# A Greasy Helix with a Basic Edge: Annotated Changes to a Nanobody Interface

## The site and the starting design

How does a binder hold a surface that is oily in the middle and positively charged at the edge? Leucines on the target's helices offer a hydrophobic patch that rewards close, greasy contact. Beside them sit a histidine and two arginines, which call for polar or acidic partners. A neighboring loop adds exposed backbone, which can form hydrogen bonds whatever its side chains are.

The target is an anti-sigma factor antagonist from *Pseudonocardia*; proteins of this family help control bacterial transcription by binding anti-sigma factors. The binder is a nanobody, a single antibody domain that makes most of its contacts through three loops, CDR1 to CDR3. Every structure and every verdict below is a prediction model's reading of the interface, not a laboratory measurement.

Target sequence: MSSHPEPLHLDVGTEADGRPRVTVRGELSYITAPAVDEQLRALPGPGPGHGGADVVIDLAEVSFCDSSGLAALLSAHRRTSRRGGTVVLRSPQGPMRRILRLTGVEVLFEIEETHAADLDAAAGSQA

Starting binder sequence: EVQLVESGGGLVQAGGSLRLSCVASGITVEDSYLAWYRQPPGNERDWVATIFDGSTGYADSVKGRFTVSRDNAKNTLYLQMNSLEPEDTATYYCWDYYTDIWGQGTLVTVSS

Backbone model:
Amino acid sequence: MSSHPEPLHLDVGTEADGRPRVTVRGELSYITAPAVDEQLRALPGPGPGHGGADVVIDLAEVSFCDSSGLAALLSAHRRTSRRGGTVVLRSPQGPMRRILRLTGVEVLFEIEETHAADLDAAAGSQA
Amino acid sequence: EVQLVESGGGLVQAGGSLRLSCVASGITVEDSYLAWYRQPPGNERDWVATIFDGSTGYADSVKGRFTVSRDNAKNTLYLQMNSLEPEDTATYYCWDYYTDIWGQGTLVTVSS
């Protein structure tokens, strides 16, 4: 059995509105999910700023996700919701988006497409 | 060994109510991601409702009519189904995400 040496790349950032963001690149799998979960736990908590309760997880460059990967997202939901926040999943790719729907997991999150709102606005706001 | 056993299905008139139960063993419902699915005759199994860590979610077709809940002391998941419609006729299954275990199902028939 060969390992999955796919390097996990995690970038921590901040959205323009102040929400912390973790960008996940590569595989979100049994091997890599613990590192993602650890990074999510290390994000700033909901200190004096109430707007800091929400978390963005950018999934646009996630190439693979299995049941352990989804379990890491569920763990993030549990932690964030207990402190009054919402986890936003940004740009899950088609196969991952389908699994989120089929399992019902997507209802626990806010799903955000990087350009979906802009495309919808452009189509609908020709005023 | 993980087992999920559904019960409470039966024949009911449109507009009626039923409460389904899913008794779990081998897992703790309080710590689990649990969901109800249904399989209408001749169709695929569709997601109905989810409960995880106090959060719940519902398919659009049942929202406002169905309520998922749990009783941690009895290690049991429930689905309260109100305002039933003939389209709700299906075999209902409970499912545990972490173990990928399904129950054997309980049949609900809604007659018009």
């Amino acid at each position: 059995m060969s390992s999955h040496p796919e390097p996990l790349h995690l970038d921590v950032g901040t959205e323009a509105d102040g929400r912390p963001r973790v960008t996940v690149r590569g595989e979100l799998s049994y091997i890599t999910a613990p590192a993602v979960d650890e990074q999510l736990r290390a994000l700033p908590g909901p200190g004096p700023g109430h707007g800091g309760a929400d978390v963005v997880i950018d999934l646009a460059e996630v190439s693979f996700c299995d049941s352990s990967g989804l379990a890491a997202l569920l763990s993030a939901h549990r932690r964030t919701s207990r402190r009054g926040g919402t986890v936003v999943l940004r740009s899950p790719q088609g196969p991952m988006r389908r699994i989120l729907r089929l399992t019902g997991v997507e209802v626990l999150f806010e799903i955000e497409e990087t350009h979906a709102a802009d495309l919808d606005a452009a189509a609908g706001s020709q005023a | 060994e993980v087992q999920l056993v559904e019960s409470g299905g039966g024949l009911v008139q449109a507009g009626g109510s039923l409460r389904l139960s899913c008794v779990a063993s081998g897992i703790t419902v309080e710590d689990s991601y649990l969901a109800w699915y249904r399989q209408p005759p001749g169709n695929e199994r569709d997601w109905v409702a989810t409960i995880f860590d106090g959060s719940t979610g519902y398919a659009d077709s049942v929202k406002g009519r169905f309520t998922v809940s749990r009783d941690n002391a009895k290690n049991t998941l429930y689905l309260q189904m109100n305002s039933l419609e003939p389209e709700d006729t299906a075999t209902y299954y409970c499912w545990d995400y972490y173990t990928d275990i399904w129950g054997q199902g309980t049949l609900v028939t809604v007659s018009s």

Residues are counted straight along each chain. In the starting design, binder Y33 (CDR1) lies against target L74, V105 and L108, and its side chain hydrogen-bonds to the backbone of T103, G104 and V105. Binder F52 (CDR2) covers L74, H77, R78 and L108. Next to it, D53 forms salt bridges with R78 and R82, and S55 hydrogen-bonds to H77. In CDR3, W95 meets T103, while Y97 touches S67, L70 and L74 and hydrogen-bonds to the backbone of S67. From the framework, W47 rests on G104 and V107, and Y37 hydrogen-bonds to the backbone of L102.

Each design below is compared with the parent, the best design so far.

## CDR1 and CDR2 across the helix

The first design makes one change in CDR2, S55->K. It ranks far lower than the parent, which stays in place. In the parent, S55 is a small polar residue hydrogen-bonded to target H77; the model cannot place K55 with any confidence. A likely reason is charge, since lysine brings a positive group to a surface already lined with R78 and R82.

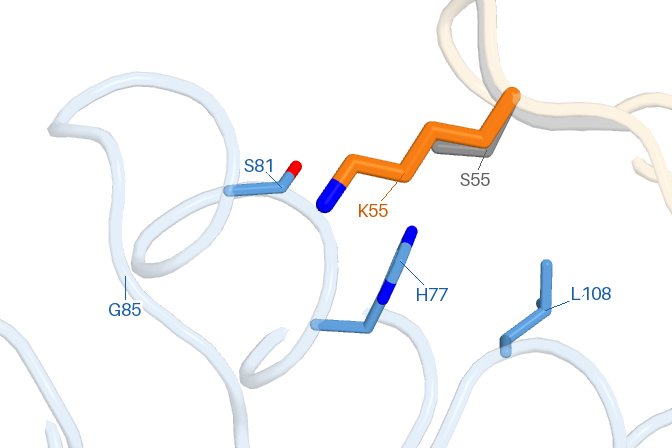
Binder change S55->K near target H77, S81, G85 and L108, with the old side chain in gray, the new one in orange and the target's residues in blue. In every panel, a dashed line is a polar contact in that particular model; the description keeps to bonds found in a majority of the models.

The next design pairs Y33->F in CDR1 with F52->Y in CDR2. The pair is predicted to be strongly deleterious, so the parent is kept. The first change removes the hydroxyl with which Y33 reaches the backbone of T103, G104 and V105; the second adds one to a ring that sits among L74, H77, R78 and L108. Neither new side chain is placed reliably. Lost hydrogen bonds may explain part of the drop, but the pair cannot say which change matters more.

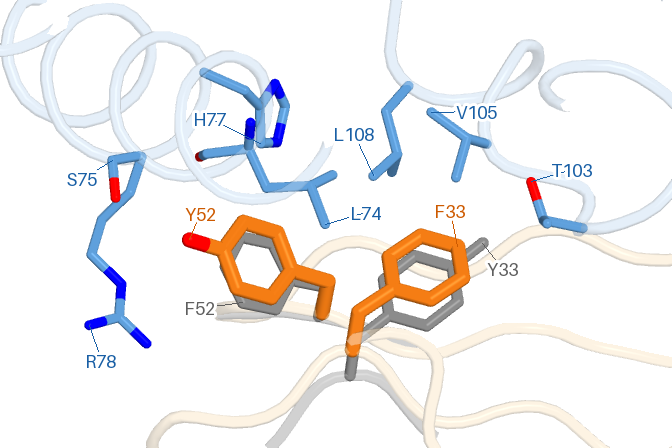
Binder changes Y33->F and F52->Y, drawn with target L74, S75, H77, R78, T103, V105 and L108.

In CDR1, S32->H follows as a single change. This design ranks better than the parent and becomes the new parent. Neither S32 nor H32 makes a lasting contact with the target, so the interface offers no explanation for the gain.

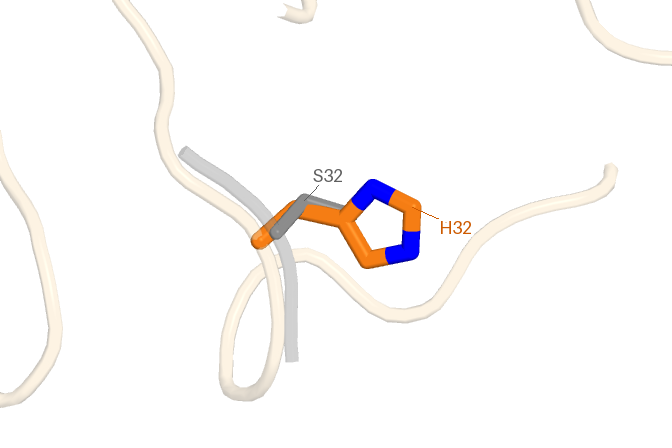
Binder change S32->H, with no target residue close enough to be drawn.

## The acidic position and its neighbors

Now D53->T in CDR2 is joined by Y97->D in CDR3. By the model, this design is much less likely to bind, and the H32 parent carries on. D53 lies against R78 and forms a salt bridge with R82, which threonine, having no charge, cannot replace. Y97 covers S67, L70 and L74, where aspartate would set a charge beside two leucines. Both losses are plausible causes, though they are not separated here, and neither new residue has a dependable position.

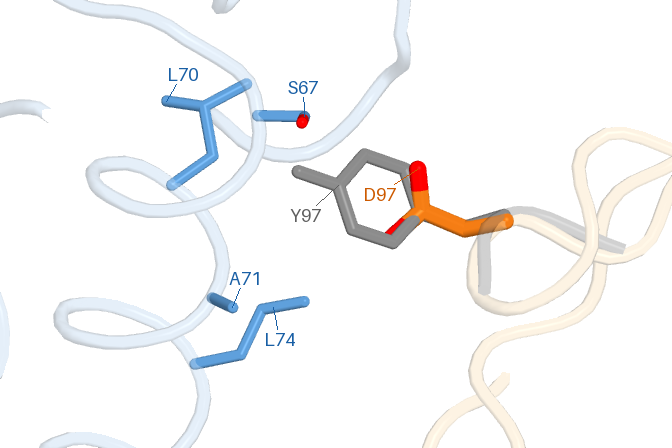
Binder change Y97->D, laid onto the parent's pose beside target S67, L70, A71 and L74.

Y33->V and F52->W come together next. The design ranks far worse, leaving the parent unchanged. Valine has neither the ring nor the hydroxyl of Y33, so it can't make that side chain's hydrogen bonds to the target loop. Tryptophan keeps an aromatic surface at position 52 but is bulkier than phenylalanine. The model places neither one firmly, and the share of each in the result is unknown.

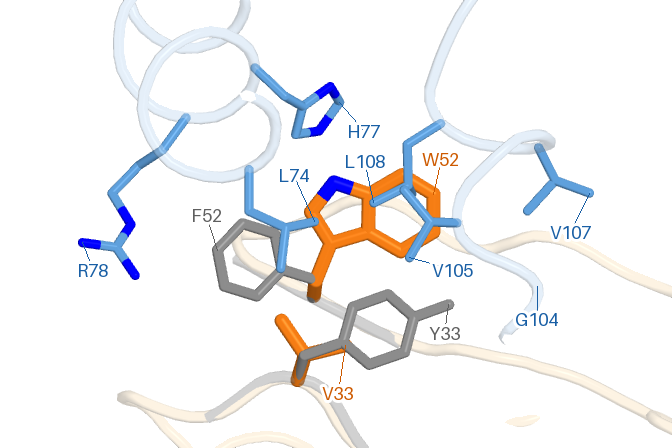
Binder changes Y33->V and F52->W, laid onto the parent's pose near target L74, H77, R78, G104, V105, V107 and L108.

Two CDR2 changes, D53->P and S55->D, make up the following design. It is predicted to destabilize the complex severely, and the parent remains. Together they move the acid from position 53 to position 55. The parent's D53 pairs with R82 and its S55 with H77; in the new design neither position settles into a trustworthy arrangement. Proline cannot form a salt bridge, which may be part of the cost. An acid two positions along does not make up for it in the prediction.

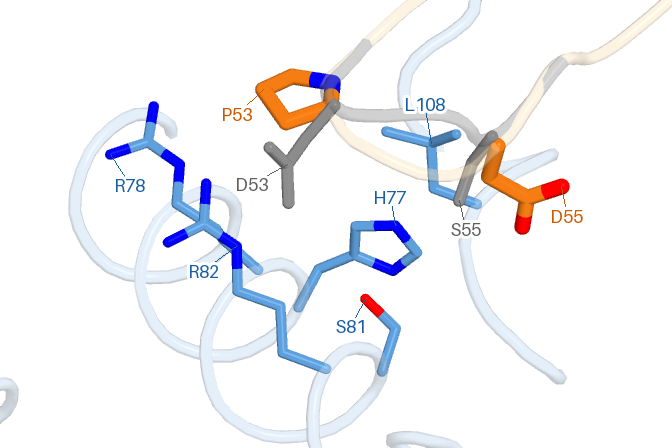
Binder changes D53->P and S55->D, laid onto the parent's pose beside target H77, R78, S81, R82 and L108.

D31->N in CDR1 is then combined with F52->V in CDR2. Far lower in rank, this design is dropped in favor of the parent. D31 only grazes R78, so its contact is minor, although asparagine does remove a negative charge near a basic residue. F52 has much more to lose: valine is greasy but smaller, with no aromatic ring to spread over L74, H77, R78 and L108. That is the likelier cause, but the pairing leaves it unproven.

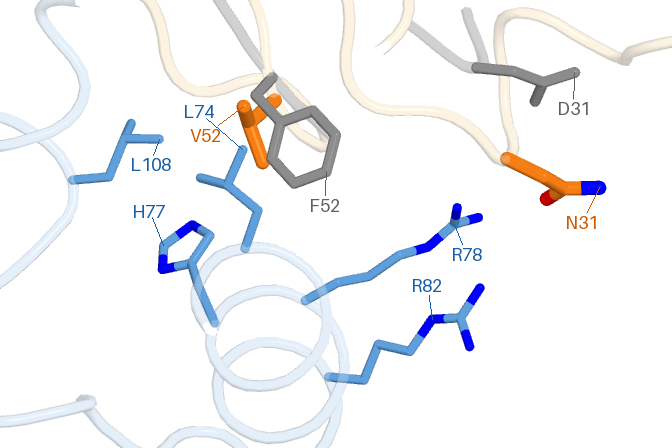
Binder changes F52->V and D31->N, drawn with target L74, H77, R78, R82 and L108.

## CDR3 and the edges of CDR2

Y58->F, at the end of CDR2, is tested along with Y98->L in CDR3. The pair is predicted to be markedly deleterious, and the parent holds its place. Residue 58 has no lasting target contact before or after. Y98 lightly touches A71 and L74, whereas L98 only brushes S75. Elsewhere, W47 gains contact with T103, but Y33 loses its hydrogen bond to the backbone of G104. That lost bond may contribute, yet these modest shifts do not fully account for so large a drop.

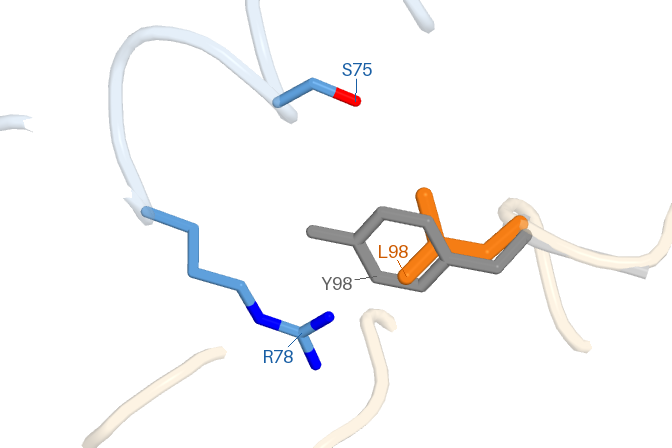
Binder change Y98->L, with the old binder laid onto the new pose near target S75 and R78.

Another design joins T50->E in CDR2 to W95->Y in CDR3. It ranks far below the parent, which is retained. T50 sits lightly near T103 and G104, and W95 near T103. Glutamate brings a charge to a spot where the parent touches no basic residue, a plausible penalty, while tyrosine is a smaller aromatic than tryptophan. Both new residues lack a reliable placement, so their effects cannot be told apart.

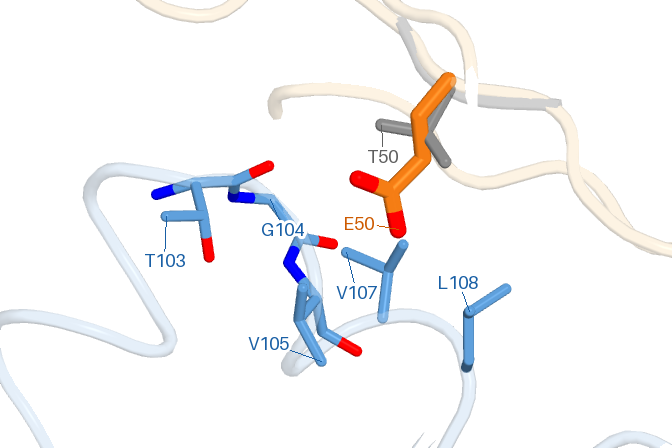
Binder change T50->E, laid onto the parent's pose beside target T103, G104, V105, V107 and L108.

D53->Y and G57->V, both in CDR2, are introduced together. The model considers this design much less likely to bind, so the parent persists. Tyrosine could offer a ring to R78, but it carries no negative charge to pair with R82. G57 merely skims V107, and valine adds bulk there. The missing charge is a reasonable suspect, the added bulk another, and the model is unsure where either residue goes.

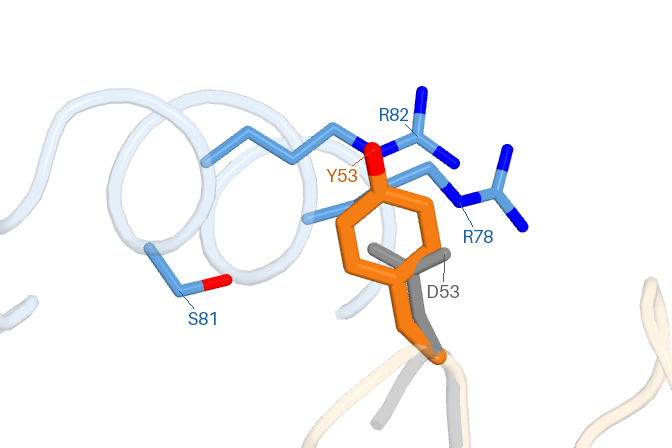
Binder change D53->Y, laid onto the parent's pose near target R78, S81 and R82.

## The aromatic pair, Y33 and F52

Here Y33->W and F52->W put tryptophan at both central positions. The design ranks far worse, and the parent survives. More aromatic surface might seem to suit a leucine-rich patch, but the parent's contacts to L74, V105 and L108 through Y33, and to L74, H77, R78 and L108 through F52, are not confidently replaced. Extra size may be hard to fit at these positions, and W33 also lacks the tyrosine hydroxyl.

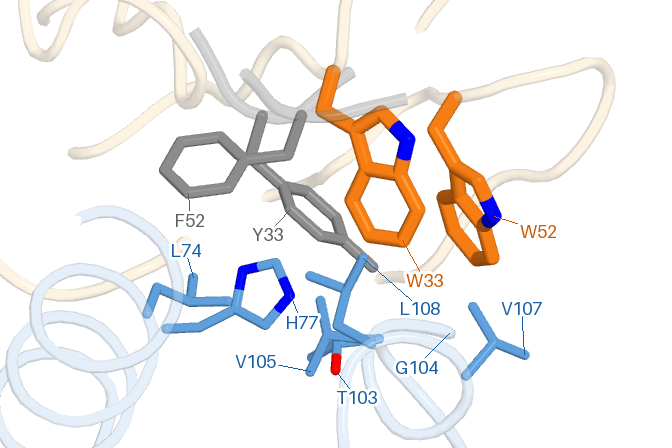
Binder changes Y33->W and F52->W, drawn with target L74, H77, T103, G104, V105, V107 and L108.

Y33->W then appears alone. Even so, it is predicted to be strongly deleterious, and the parent stays. This result isolates position 33: with F52 intact, replacing the tyrosine is enough for a large loss. Tryptophan is aromatic but has no hydroxyl to make the bonds to the backbone of T103, G104 and V105, which fits the poor showing of phenylalanine and valine in the earlier pairs.

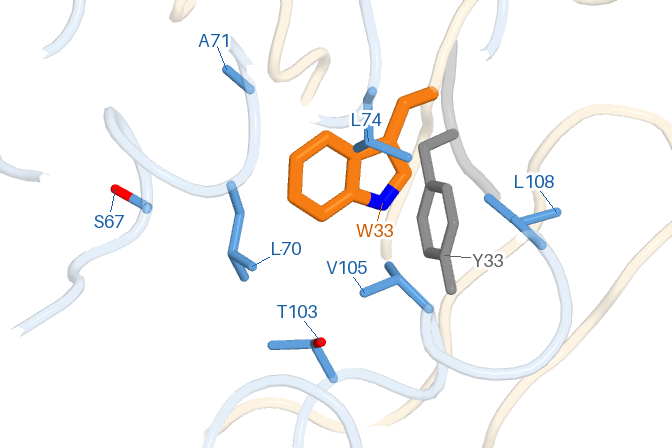
Binder change Y33->W, drawn with target S67, L70, A71, L74, T103, V105 and L108.

F52->N is also a single change. It ranks far lower than the parent, which is kept. Here position 52 is isolated. Asparagine is small and polar, a poor substitute for a ring resting against L74 and L108, and the model finds no dependable place for it.

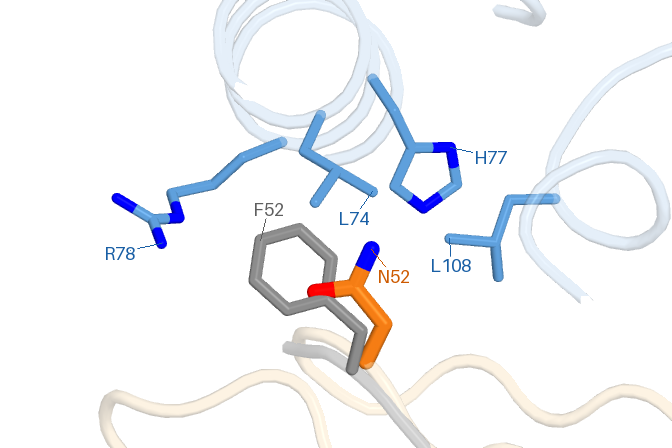
Binder change F52->N, laid onto the parent's pose beside target L74, H77, R78 and L108.

## CDR3 over the leucines

D53->E in CDR2 is paired with Y97->L in CDR3. This design ranks far better and becomes the new parent. E53 keeps the acid, still lies against R78, and now forms salt bridges with both R78 and R82. L97 gives up the hydrogen bond to the backbone of S67 but stays on L70 and L74, while neighboring Y98 gains firmer contact with L74. A longer acid facing two arginines and a greasy side chain facing two leucines both make chemical sense, but the gain belongs to the pair.

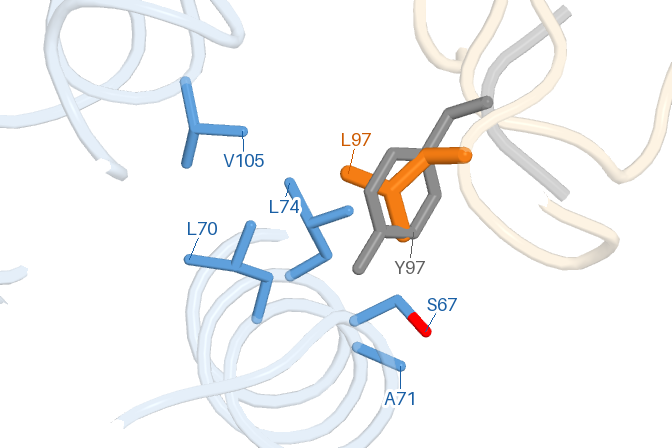
Binder change Y97->L, drawn with target S67, L70, A71, L74 and V105.

L97->Y, which restores the starting residue, comes with Y98->H. The combination is predicted to destabilize the complex strongly, so the E53 and L97 parent is kept. L97 rests on L70 and L74, and Y98 on A71 and L74; neither replacement is placed with confidence. Histidine is smaller and more polar than tyrosine, which may suit this greasy stretch less well. The contribution of Y97 remains unclear.

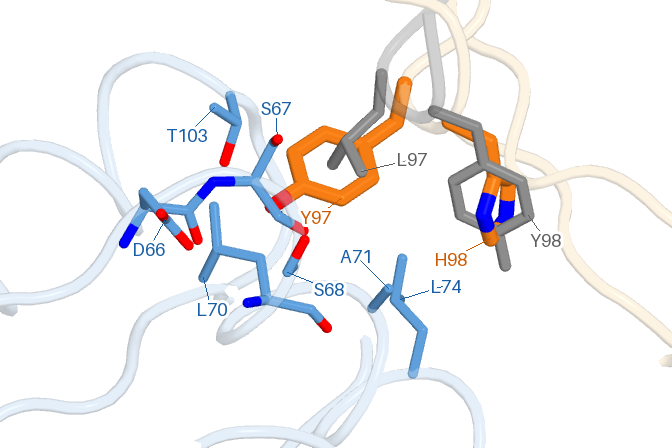
Binder changes L97->Y and Y98->H, drawn with target D66, S67, S68, L70, A71, L74 and T103.

Finally, Y33->F meets L97->I. By the model this design is far less likely to bind, and the parent stands. Here the new side chains are placed well enough to compare. F33 still covers L74, V105 and L108, and I97 touches S67, L70 and L74. What disappears is the set of hydrogen bonds from Y33 to the backbone of T103, G104 and V105. Their loss is the clearest candidate for the drop, although a subtler cost from isoleucine cannot be excluded.

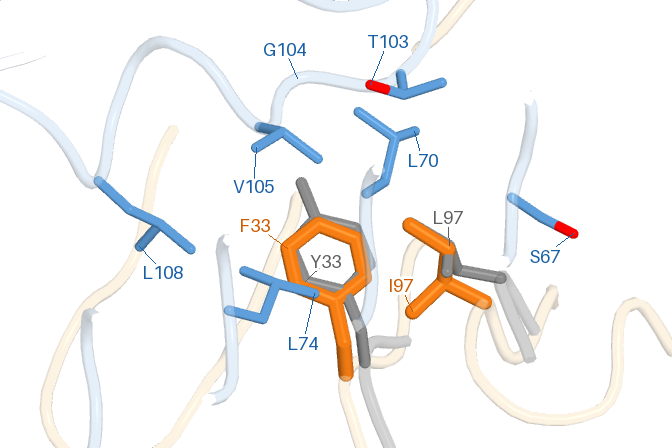
Binder changes Y33->F and L97->I, drawn with target S67, L70, L74, T103, G104, V105 and L108.

## The finished interface

The best design carries S32->H, D53->E and Y97->L. It ranks far better than the starting design, with moderate confidence in its predicted interface.

Final binder sequence: EVQLVESGGGLVQAGGSLRLSCVASGITVEDHYLAWYRQPPGNERDWVATIFEGSTGYADSVKGRFTVSRDNAKNTLYLQMNSLEPEDTATYYCWDLYTDIWGQGTLVTVSS

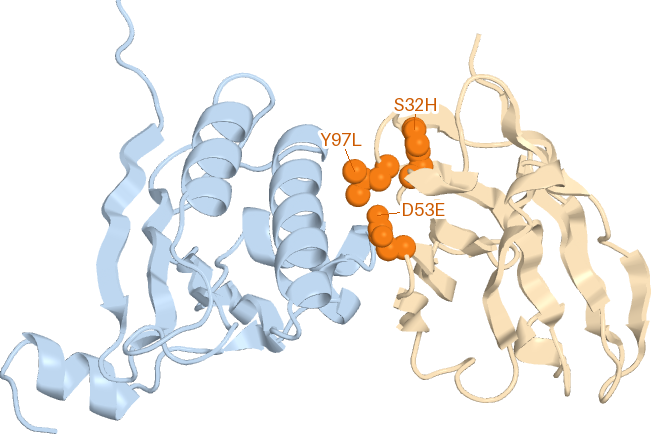
The whole final complex, with the target in pale blue, the binder in pale orange and the side chains that differ from the start as orange spheres.

## What this target wants from a binder

The predictions favor a binder that treats the site as three neighboring surfaces. Over the leucines and the nearby loop, they favor tyrosine at position 33, where a ring meets L74, V105 and L108 and a hydroxyl reaches the loop backbone. Phenylalanine, valine and tryptophan all fare badly there, tryptophan even on its own. Position 52 favors phenylalanine. Asparagine alone is costly, and the designs with tyrosine, tryptophan or valine also fail, though always with a second change.

Facing R78 and R82, position 53 favors an acid. Threonine, proline and tyrosine all appear in poor designs, while glutamate appears in the best one; each came with a partner, so the pattern is suggestive rather than proven. Nearby, a positive charge at position 55 is best avoided.

Along L70, A71 and L74, the predictions favor a greasy residue at 97, with leucine in the best design, and tyrosine at 98. Aspartate at 97, and leucine or histidine at 98, occur only in losing pairs, so their separate costs are open. W47 and Y37 also support the final interface, but neither was varied. Histidine at 32 helps in the prediction for reasons the contacts do not show, a reminder that a useful change need not touch the target.